User: A tryptophan sits in a loop of my target, a DUF4259 domain-containing protein from Streptomyces, at a site rich in aspartates. How does this 79-residue minibinder meet it?

Target: MSVAPGTMPSSEKPYQEPCMGTWGTGPFDSDLAADFVDELEGLTHQQVIDVLERAFQRVTDSGECVDGGDGAEAVAAGALVASALPDSPLVIDPDDGPREALPELPGSLRVSAGLALNRVLQDGSEMATGWVDSADADQWRQEVRQILQALEAPADH

Starting binder: QGVIFTKKDLEFVRANKKEYKRLRRLAKDDPEAFKAKMEAMMEEDPEKARRFAKAKIEFATSPRLKPLIPFLKRLLRRQ

In silico complex, binder last:
Amino acid sequence: MSVAPGTMPSSEKPYQEPCMGTWGTGPFDSDLAADFVDELEGLTHQQVIDVLERAFQRVTDSGECVDGGDGAEAVAAGALVASALPDSPLVIDPDDGPREALPELPGSLRVSAGLALNRVLQDGSEMATGWVDSADADQWRQEVRQILQALEAPADH
Amino acid sequence: QGVIFTKKDLEFVRANKKEYKRLRRLAKDDPEAFKAKMEAMMEEDPEKARRFAKAKIEFATSPRLKPLIPFLKRLLRRQ
Repeated sequence: MSVAPGTMPSSEKPYQEPCMGTWGTGPFDSDLAADFVDELEGLTHQQVIDVLERAFQRVTDSGECVDGGDGAEAVAAGALVASALPDSPLVIDPDDGPREALPELPGSLRVSAGLALNRVLQDGSEMATGWVDSADADQWRQEVRQILQALEAPADH
Repeated sequence: QGVIFTKKDLEFVRANKKEYKRLRRLAKDDPEAFKAKMEAMMEEDPEKARRFAKAKIEFATSPRLKPLIPFLKRLLRRQ
């Protein structure tokens, strides 16, 4: 039941603080993340690589505060990189991923992705602290950690 | 008026993520087909159409989707 007397039932309250305009806790569950993926379509292989690398660099270059939008794009990019690794356990729903197959990605992107996603999970990351519902925050962290585990798997070494 | 996005709206979108994501891609790919589909949905299932329209307004950060906000607001007012 509600902790505070006089509040609206939770299902009737305005939903006030969805983290970064998200409709779920997955790596593609925001307008910004979905746009990031869609905008890879039609790019050359090198342009795809550059866009992914830049998404990670915006996070790792952020200093004390990581913008939530930068975090959301980095998590989406990380999921794409992880899914592209040989024998990846991470499967992207066709409705979430790019409509064109990703090019072969250099191993350096895997390293950059790992650094960026570790940063997104830390204090000072707006995406880590912006969840109103603690269950959503926990689920989001679990999903980011699953991406990290796929990135850190030993298969390519 | 139905412009306010509620937790019920969020729960509906989460339960219907596949259709919501397909509508989002349609809106970007063919805005006129998107408008027609939303109008048809309003006739067939007004509550569903309202929840999706409210979600689009709430979550639209994309420059390609922002021009559809006036249409979505108009759609919400016609019921």

Model: That is the target's Trp23, and the binder surrounds it with Leu10, Val13, Lys17, Tyr20 and Lys21 from helix 1 and Phe59 from helix 3. Lysines and arginines along helix 1 pair with the target's acids, while the binder's N-terminal loop lies against target Pro14 and Tyr15. All structures and effects here are computed predictions, with no binding measured.

User: What does changing the binder's lysine 8 to threonine do, early in helix 1?

Model: It is predicted to be neutral. Lys8 has a salt bridge to target Glu12 and a backbone hydrogen bond to target Ser11, whereas threonine only grazes Ser11. Those links appear dispensable. The starting binder remains the parent, the best design so far, on which each swap is made.

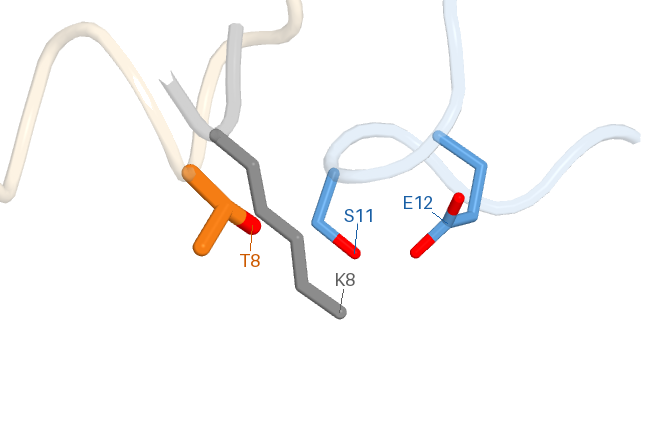
Lysine 8 to threonine, with the old side chain gray, the new one orange, and target Ser11 and Glu12 blue. Here and below, any dashes link polar atoms that lie close in one sampled model; the description keeps to bonds found in a majority of the models.

User: And lysine 56 to arginine, in helix 3?

Model: The modelled interaction gets stronger. Lysine has no lasting contact, while arginine just reaches target Asp31. Its longer, positively charged side chain may suit that acid, though the contact is faint. This design becomes the parent.

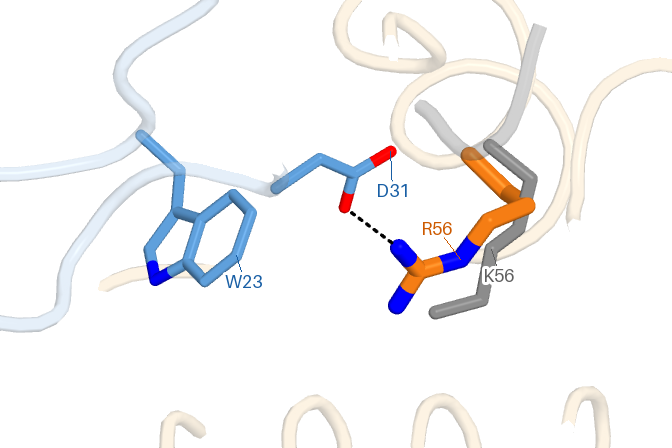
Lysine 56 to arginine, with target Trp23 and Asp31.

User: What about arginine 14 to tyrosine with tyrosine 20 to lysine, both in helix 1?

Model: That is a large predicted loss. Arg14 hydrogen-bonds to the target's Trp23 backbone and pairs with its Asp136; tyrosine merely rests against Trp23 and Gly24. Binder Lys20 keeps the Trp23 contact and pairs with target Asp31, but the binder shifts and loses hydrogen bonds to that aspartate. Either swap could be responsible.

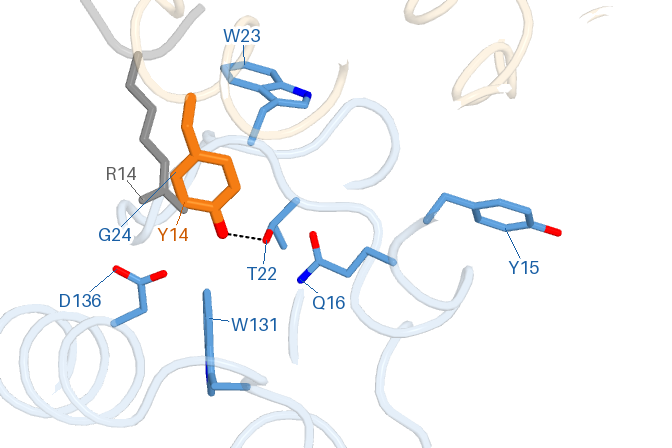
Arginine 14 to tyrosine, with target residues including Trp23, Gly24 and Asp136.

User: How does arginine 24 to leucine fare alongside arginine 64 to tyrosine?

Model: The prediction is essentially unchanged, so the parent stays. In helix 1, Leu24 still touches target Asp31 but gives up salt bridges to Asp31, Asp35 and Asp38. Binder loop position 64, previously free, now lies against target Asp35 and hydrogen-bonds to Glu39. The swaps may offset each other.

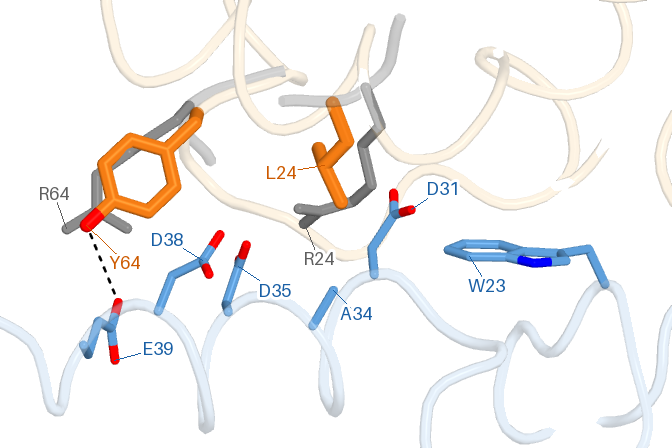
Arginine 24 to leucine and arginine 64 to tyrosine, with target Asp31, Asp35, Asp38 and Glu39.

User: Take arginine 25 to glutamine, in helix 1, with serine 62 to arginine, in the loop after helix 3.

Model: The modelled interaction gets much weaker. Arg25 pairs with target Asp38 and hydrogen-bonds to the target backbone at Asp95 and Gly97, and the shorter, uncharged glutamine does neither. Binder Arg62 forms salt bridges with target Asp35 and Glu73, but its loop loses its backbone hydrogen bonds to target Asp31. New charge pairs apparently cannot replace what the two swaps remove.

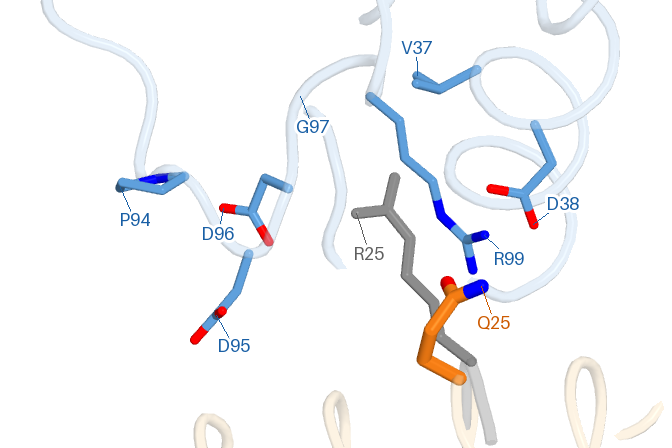
Arginine 25 to glutamine, with target Asp38, Asp95, Gly97 and Arg99.

User: Does proline 67 to alanine, in helix 4, change anything?

Model: There is no predicted gain or loss. Neither residue holds a contact with the target, and small rearrangements around target Asp31 seem unimportant. Proline stays.

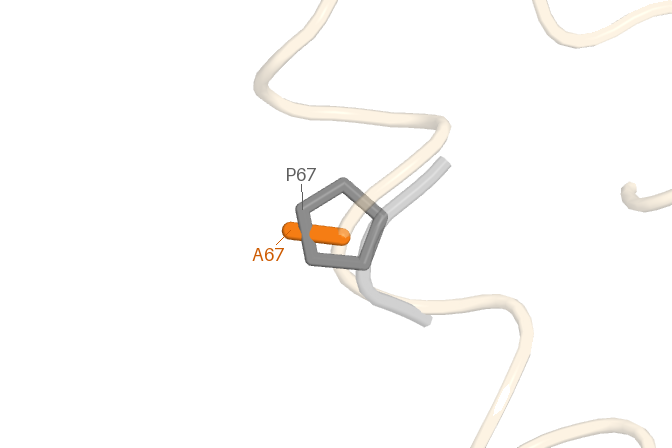
Proline 67 to alanine, with no target residue close enough to draw.

User: What happens with arginine 14 to leucine and tyrosine 20 to phenylalanine?

Model: The pair is predicted to be strongly deleterious. Binder Phe20 lies against target Trp23 just as tyrosine does. Leucine, however, cannot supply Arg14's hydrogen bond or salt bridge, and only brushes target Trp23 and Gly24. That points toward position 14, although this design does not isolate it.

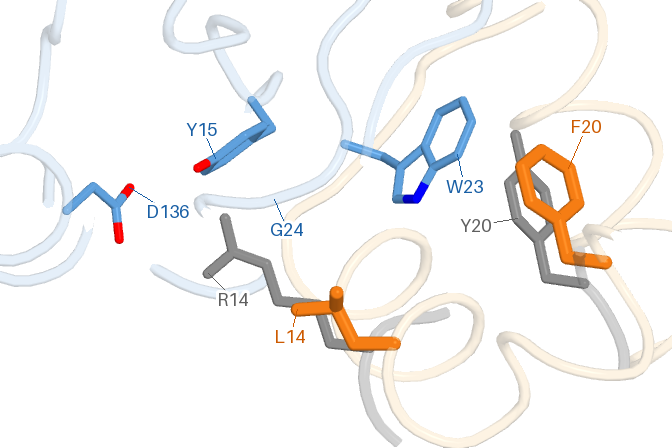
Arginine 14 to leucine and tyrosine 20 to phenylalanine, with target Trp23, Gly24 and Asp136.

User: And threonine 61 to proline, in the loop after helix 3?

Model: It gives a predicted loss. Thr61 hydrogen-bonds through its backbone to target Asp31, while proline only leans on that residue. Proline has no backbone NH to donate, which is a likely cause. Binder Ser62 also loses its backbone bond to Asp31, and binder Arg25 its bond to the target's Asp95 backbone.

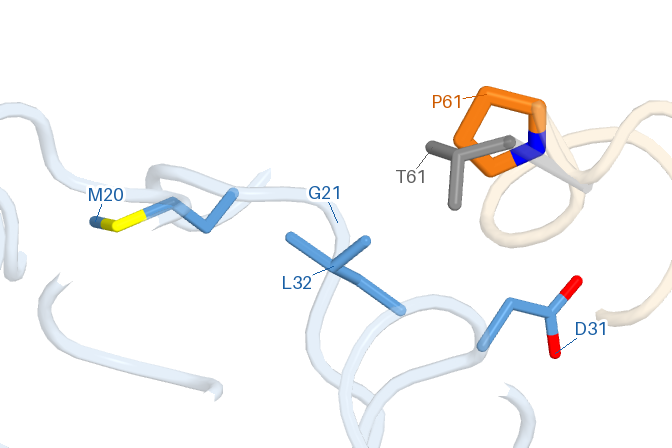
Threonine 61 to proline, with target Met20, Gly21, Asp31 and Leu32.

User: How about arginine 14 to histidine with lysine 18 to arginine, one helical turn along?

Model: Predicted binding is far weaker. Binder Arg18 preserves lysine's salt bridges to target Asp93 and Asp95, but His14 lets go of the target altogether. The missing links to target Trp23 and Asp136 are again the likelier explanation.

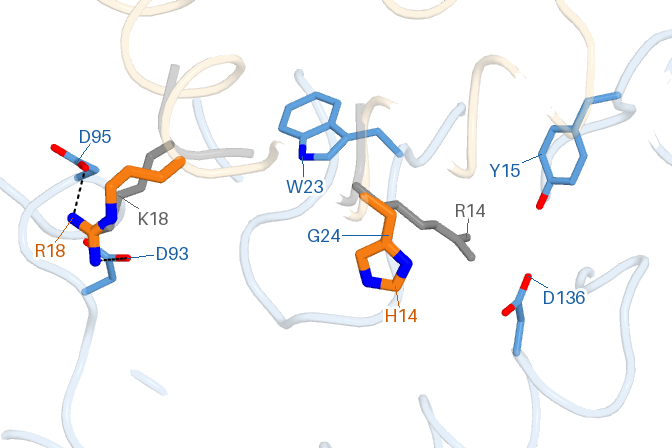
Arginine 14 to histidine and lysine 18 to arginine, with target Trp23, Asp93, Asp95 and Asp136.

User: What does arginine 64 to asparagine do alone?

Model: It is neutral in the prediction and is not kept. The binder's arginine has no stable partner, and asparagine only skims target Glu39, so little is exchanged.

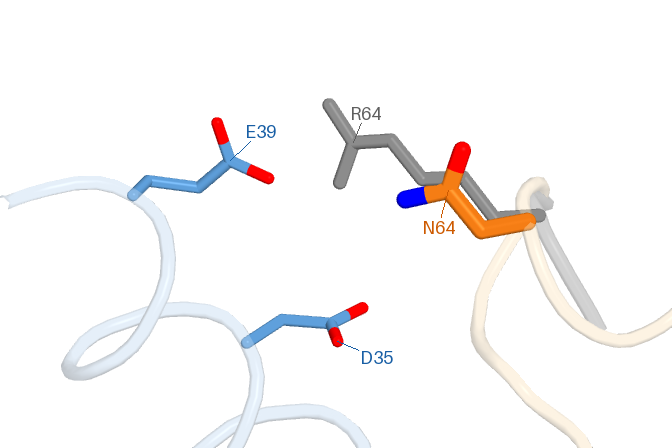
Arginine 64 to asparagine, with target Asp35 and Glu39.

User: Consider glutamine 1 to proline, at the N-terminus, with alanine 49 to glycine, in helix 3.

Model: Together they are predicted to be beneficial, and both enter the parent. Neither position engages the target before or after, so the contacts do not explain the gain or show which swap matters.

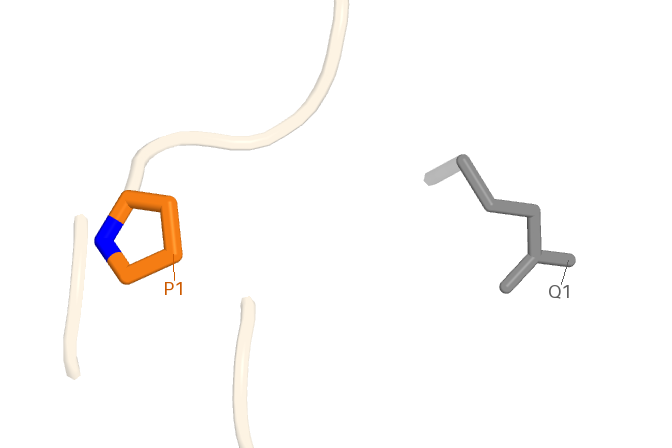
Glutamine 1 to proline, with the old binder laid onto the new pose and no target residue near enough to draw.

User: What follows from aspartate 29 to serine and alanine 60 to isoleucine?

Model: The modelled interaction weakens. The binder's Asp29, ending helix 1, pairs with target Arg99, and serine loses that link. Binder loop position 60 grazes target Asp31 either way. Binder Val13, Arg25 and Arg56 also lose contacts, including a salt bridge that Arg56 makes to Asp31 in this parent. Removing the acid beside Arg99 plausibly contributes, but isoleucine may too.

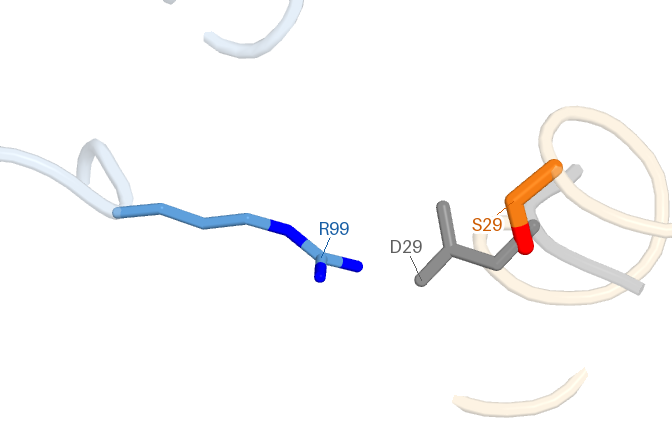
Aspartate 29 to serine, with target Arg99.

User: And glycine 2 to proline, in the N-terminal loop, with tyrosine 20 to phenylalanine?

Model: This is a predicted gain, and the design becomes the parent. Binder position 2 stays clear of the target, and either ring at 20 sits against target Trp23. Binder Lys8 picks up a backbone hydrogen bond to target Ser11. Proline might steady the loop, but neither swap can take sole credit. Since Phe20 is tolerated here, its earlier pairing with Leu14 probably suffers from losing the arginine.

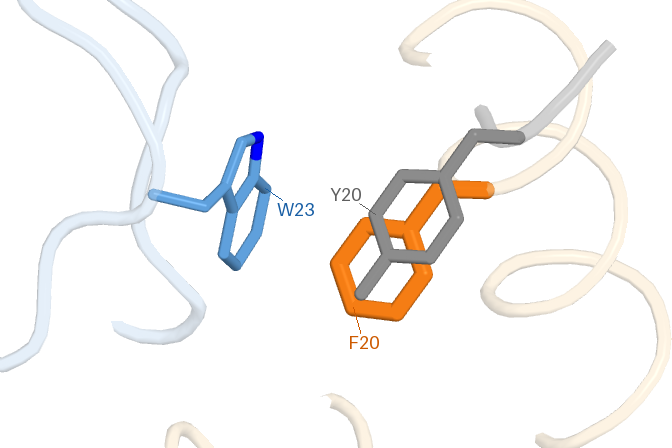
Tyrosine 20 to phenylalanine, with target Trp23.

User: What about alanine 55 to glycine with glutamate 58 to valine, both in helix 3?

Model: They are predicted to be deleterious. Binder position 55 has no lasting contact either way, and valine loses Glu58's light touch on target Tyr15, Gln16 and Glu17. Binder Lys7 and Lys8 also come away from target Ser11. Both new residues favor helices less than those they replace, so a less stable helix is one possibility.

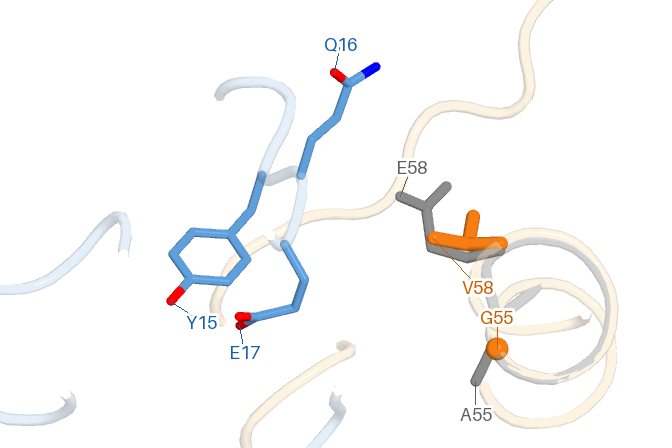
Glutamate 58 to valine and alanine 55 to glycine, with target Tyr15, Gln16 and Glu17.

User: How does arginine 64 to lysine compare with the parent?

Model: The modelled interaction holds level, so arginine stays. Neither side chain settles on the target, and hydrogen bonds lost at binder Lys8 and Arg25 carry no evident cost.

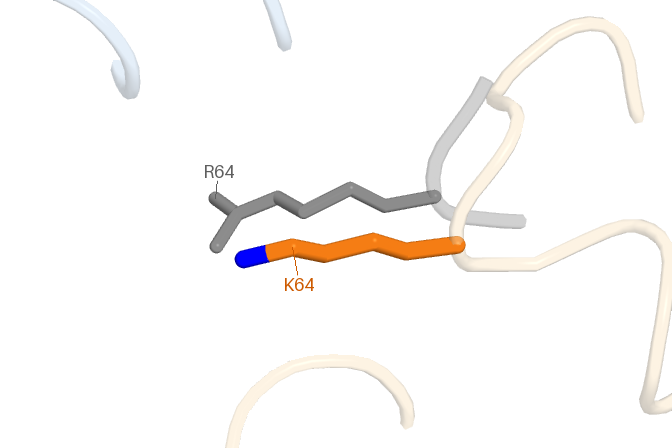
Arginine 64 to lysine, with no target residue within drawing range.

User: And phenylalanine 5 to arginine, in the N-terminal loop?

Model: A large predicted loss follows. Phe5 lies against target Tyr15, and their backbones share a hydrogen bond. Arginine loses both interactions and only brushes target Pro18, while binder Lys7 and Lys8 release target Serine 11. The ring probably holds this stretch in place, a job that a flexible, charged side chain does poorly even on an acidic target.

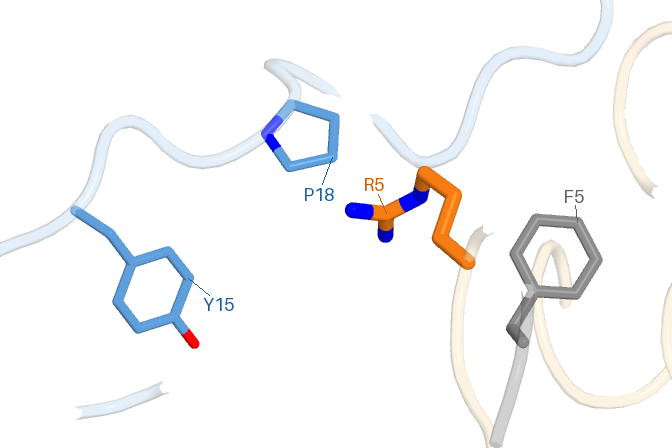
Phenylalanine 5 to arginine, with target Tyr15 and Pro18.

User: What of aspartate 30 to asparagine, just past helix 1, with arginine 64 to lysine?

Model: The combination is predicted to be neutral and is not carried forward. Neither loop position engages the target before or after. Binder Lys7 and Lys8 lose links to the target's Ser11 and Glu12 patch, again suggesting that this edge is forgiving.

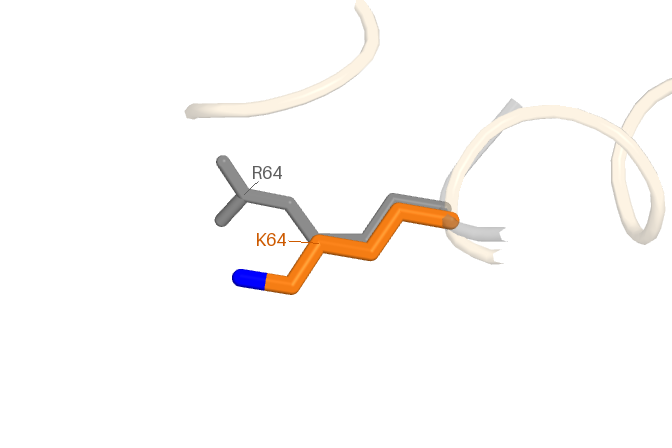
Arginine 64 to lysine, with no target residue close enough to show.

User: Which design is best overall?

Model: It carries glutamine 1 to proline, glycine 2 to proline, tyrosine 20 to phenylalanine, alanine 49 to glycine and lysine 56 to arginine. Its modelled interaction is far stronger than the starting binder's, and its interface is predicted with confidence.

Final binder: PPVIFTKKDLEFVRANKKEFKRLRRLAKDDPEAFKAKMEAMMEEDPEKGRRFAKARIEFATSPRLKPLIPFLKRLLRRQ

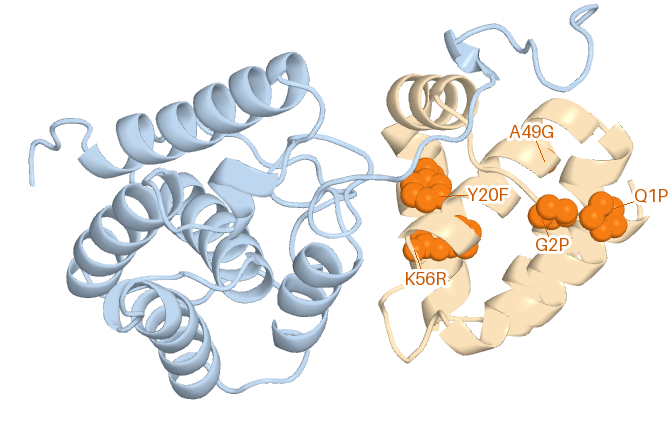
The final complex, with the target pale blue, the binder pale orange and side chains that differ from the start as orange spheres.

User: So what does this target want from a binder?

Model: The predictions favor a nonpolar cradle for target Trp23, built from binder Leu10, Val13, Phe20 and Phe59, and an aromatic ring at binder position 5 against target Tyr15. Around that core they favor long, positive side chains. Binder Arg14 links the target's Trp23 backbone to its Asp136, binder Arg25 reaches the target backbone around Gly97, and binder Arg56 meets target Asp31. Target Arg99 is the exception, and appears to suit an acid at binder position 29. The evidence for positions 14, 25 and 29 comes from paired swaps, so it is less direct.

On the binder, the predictions argue against replacing Arg14, putting arginine at position 5, or placing proline at 61, where the backbone bonds to target Asp31. Positions 8, 64 and 67 tolerate the swaps tried, with no predicted gain.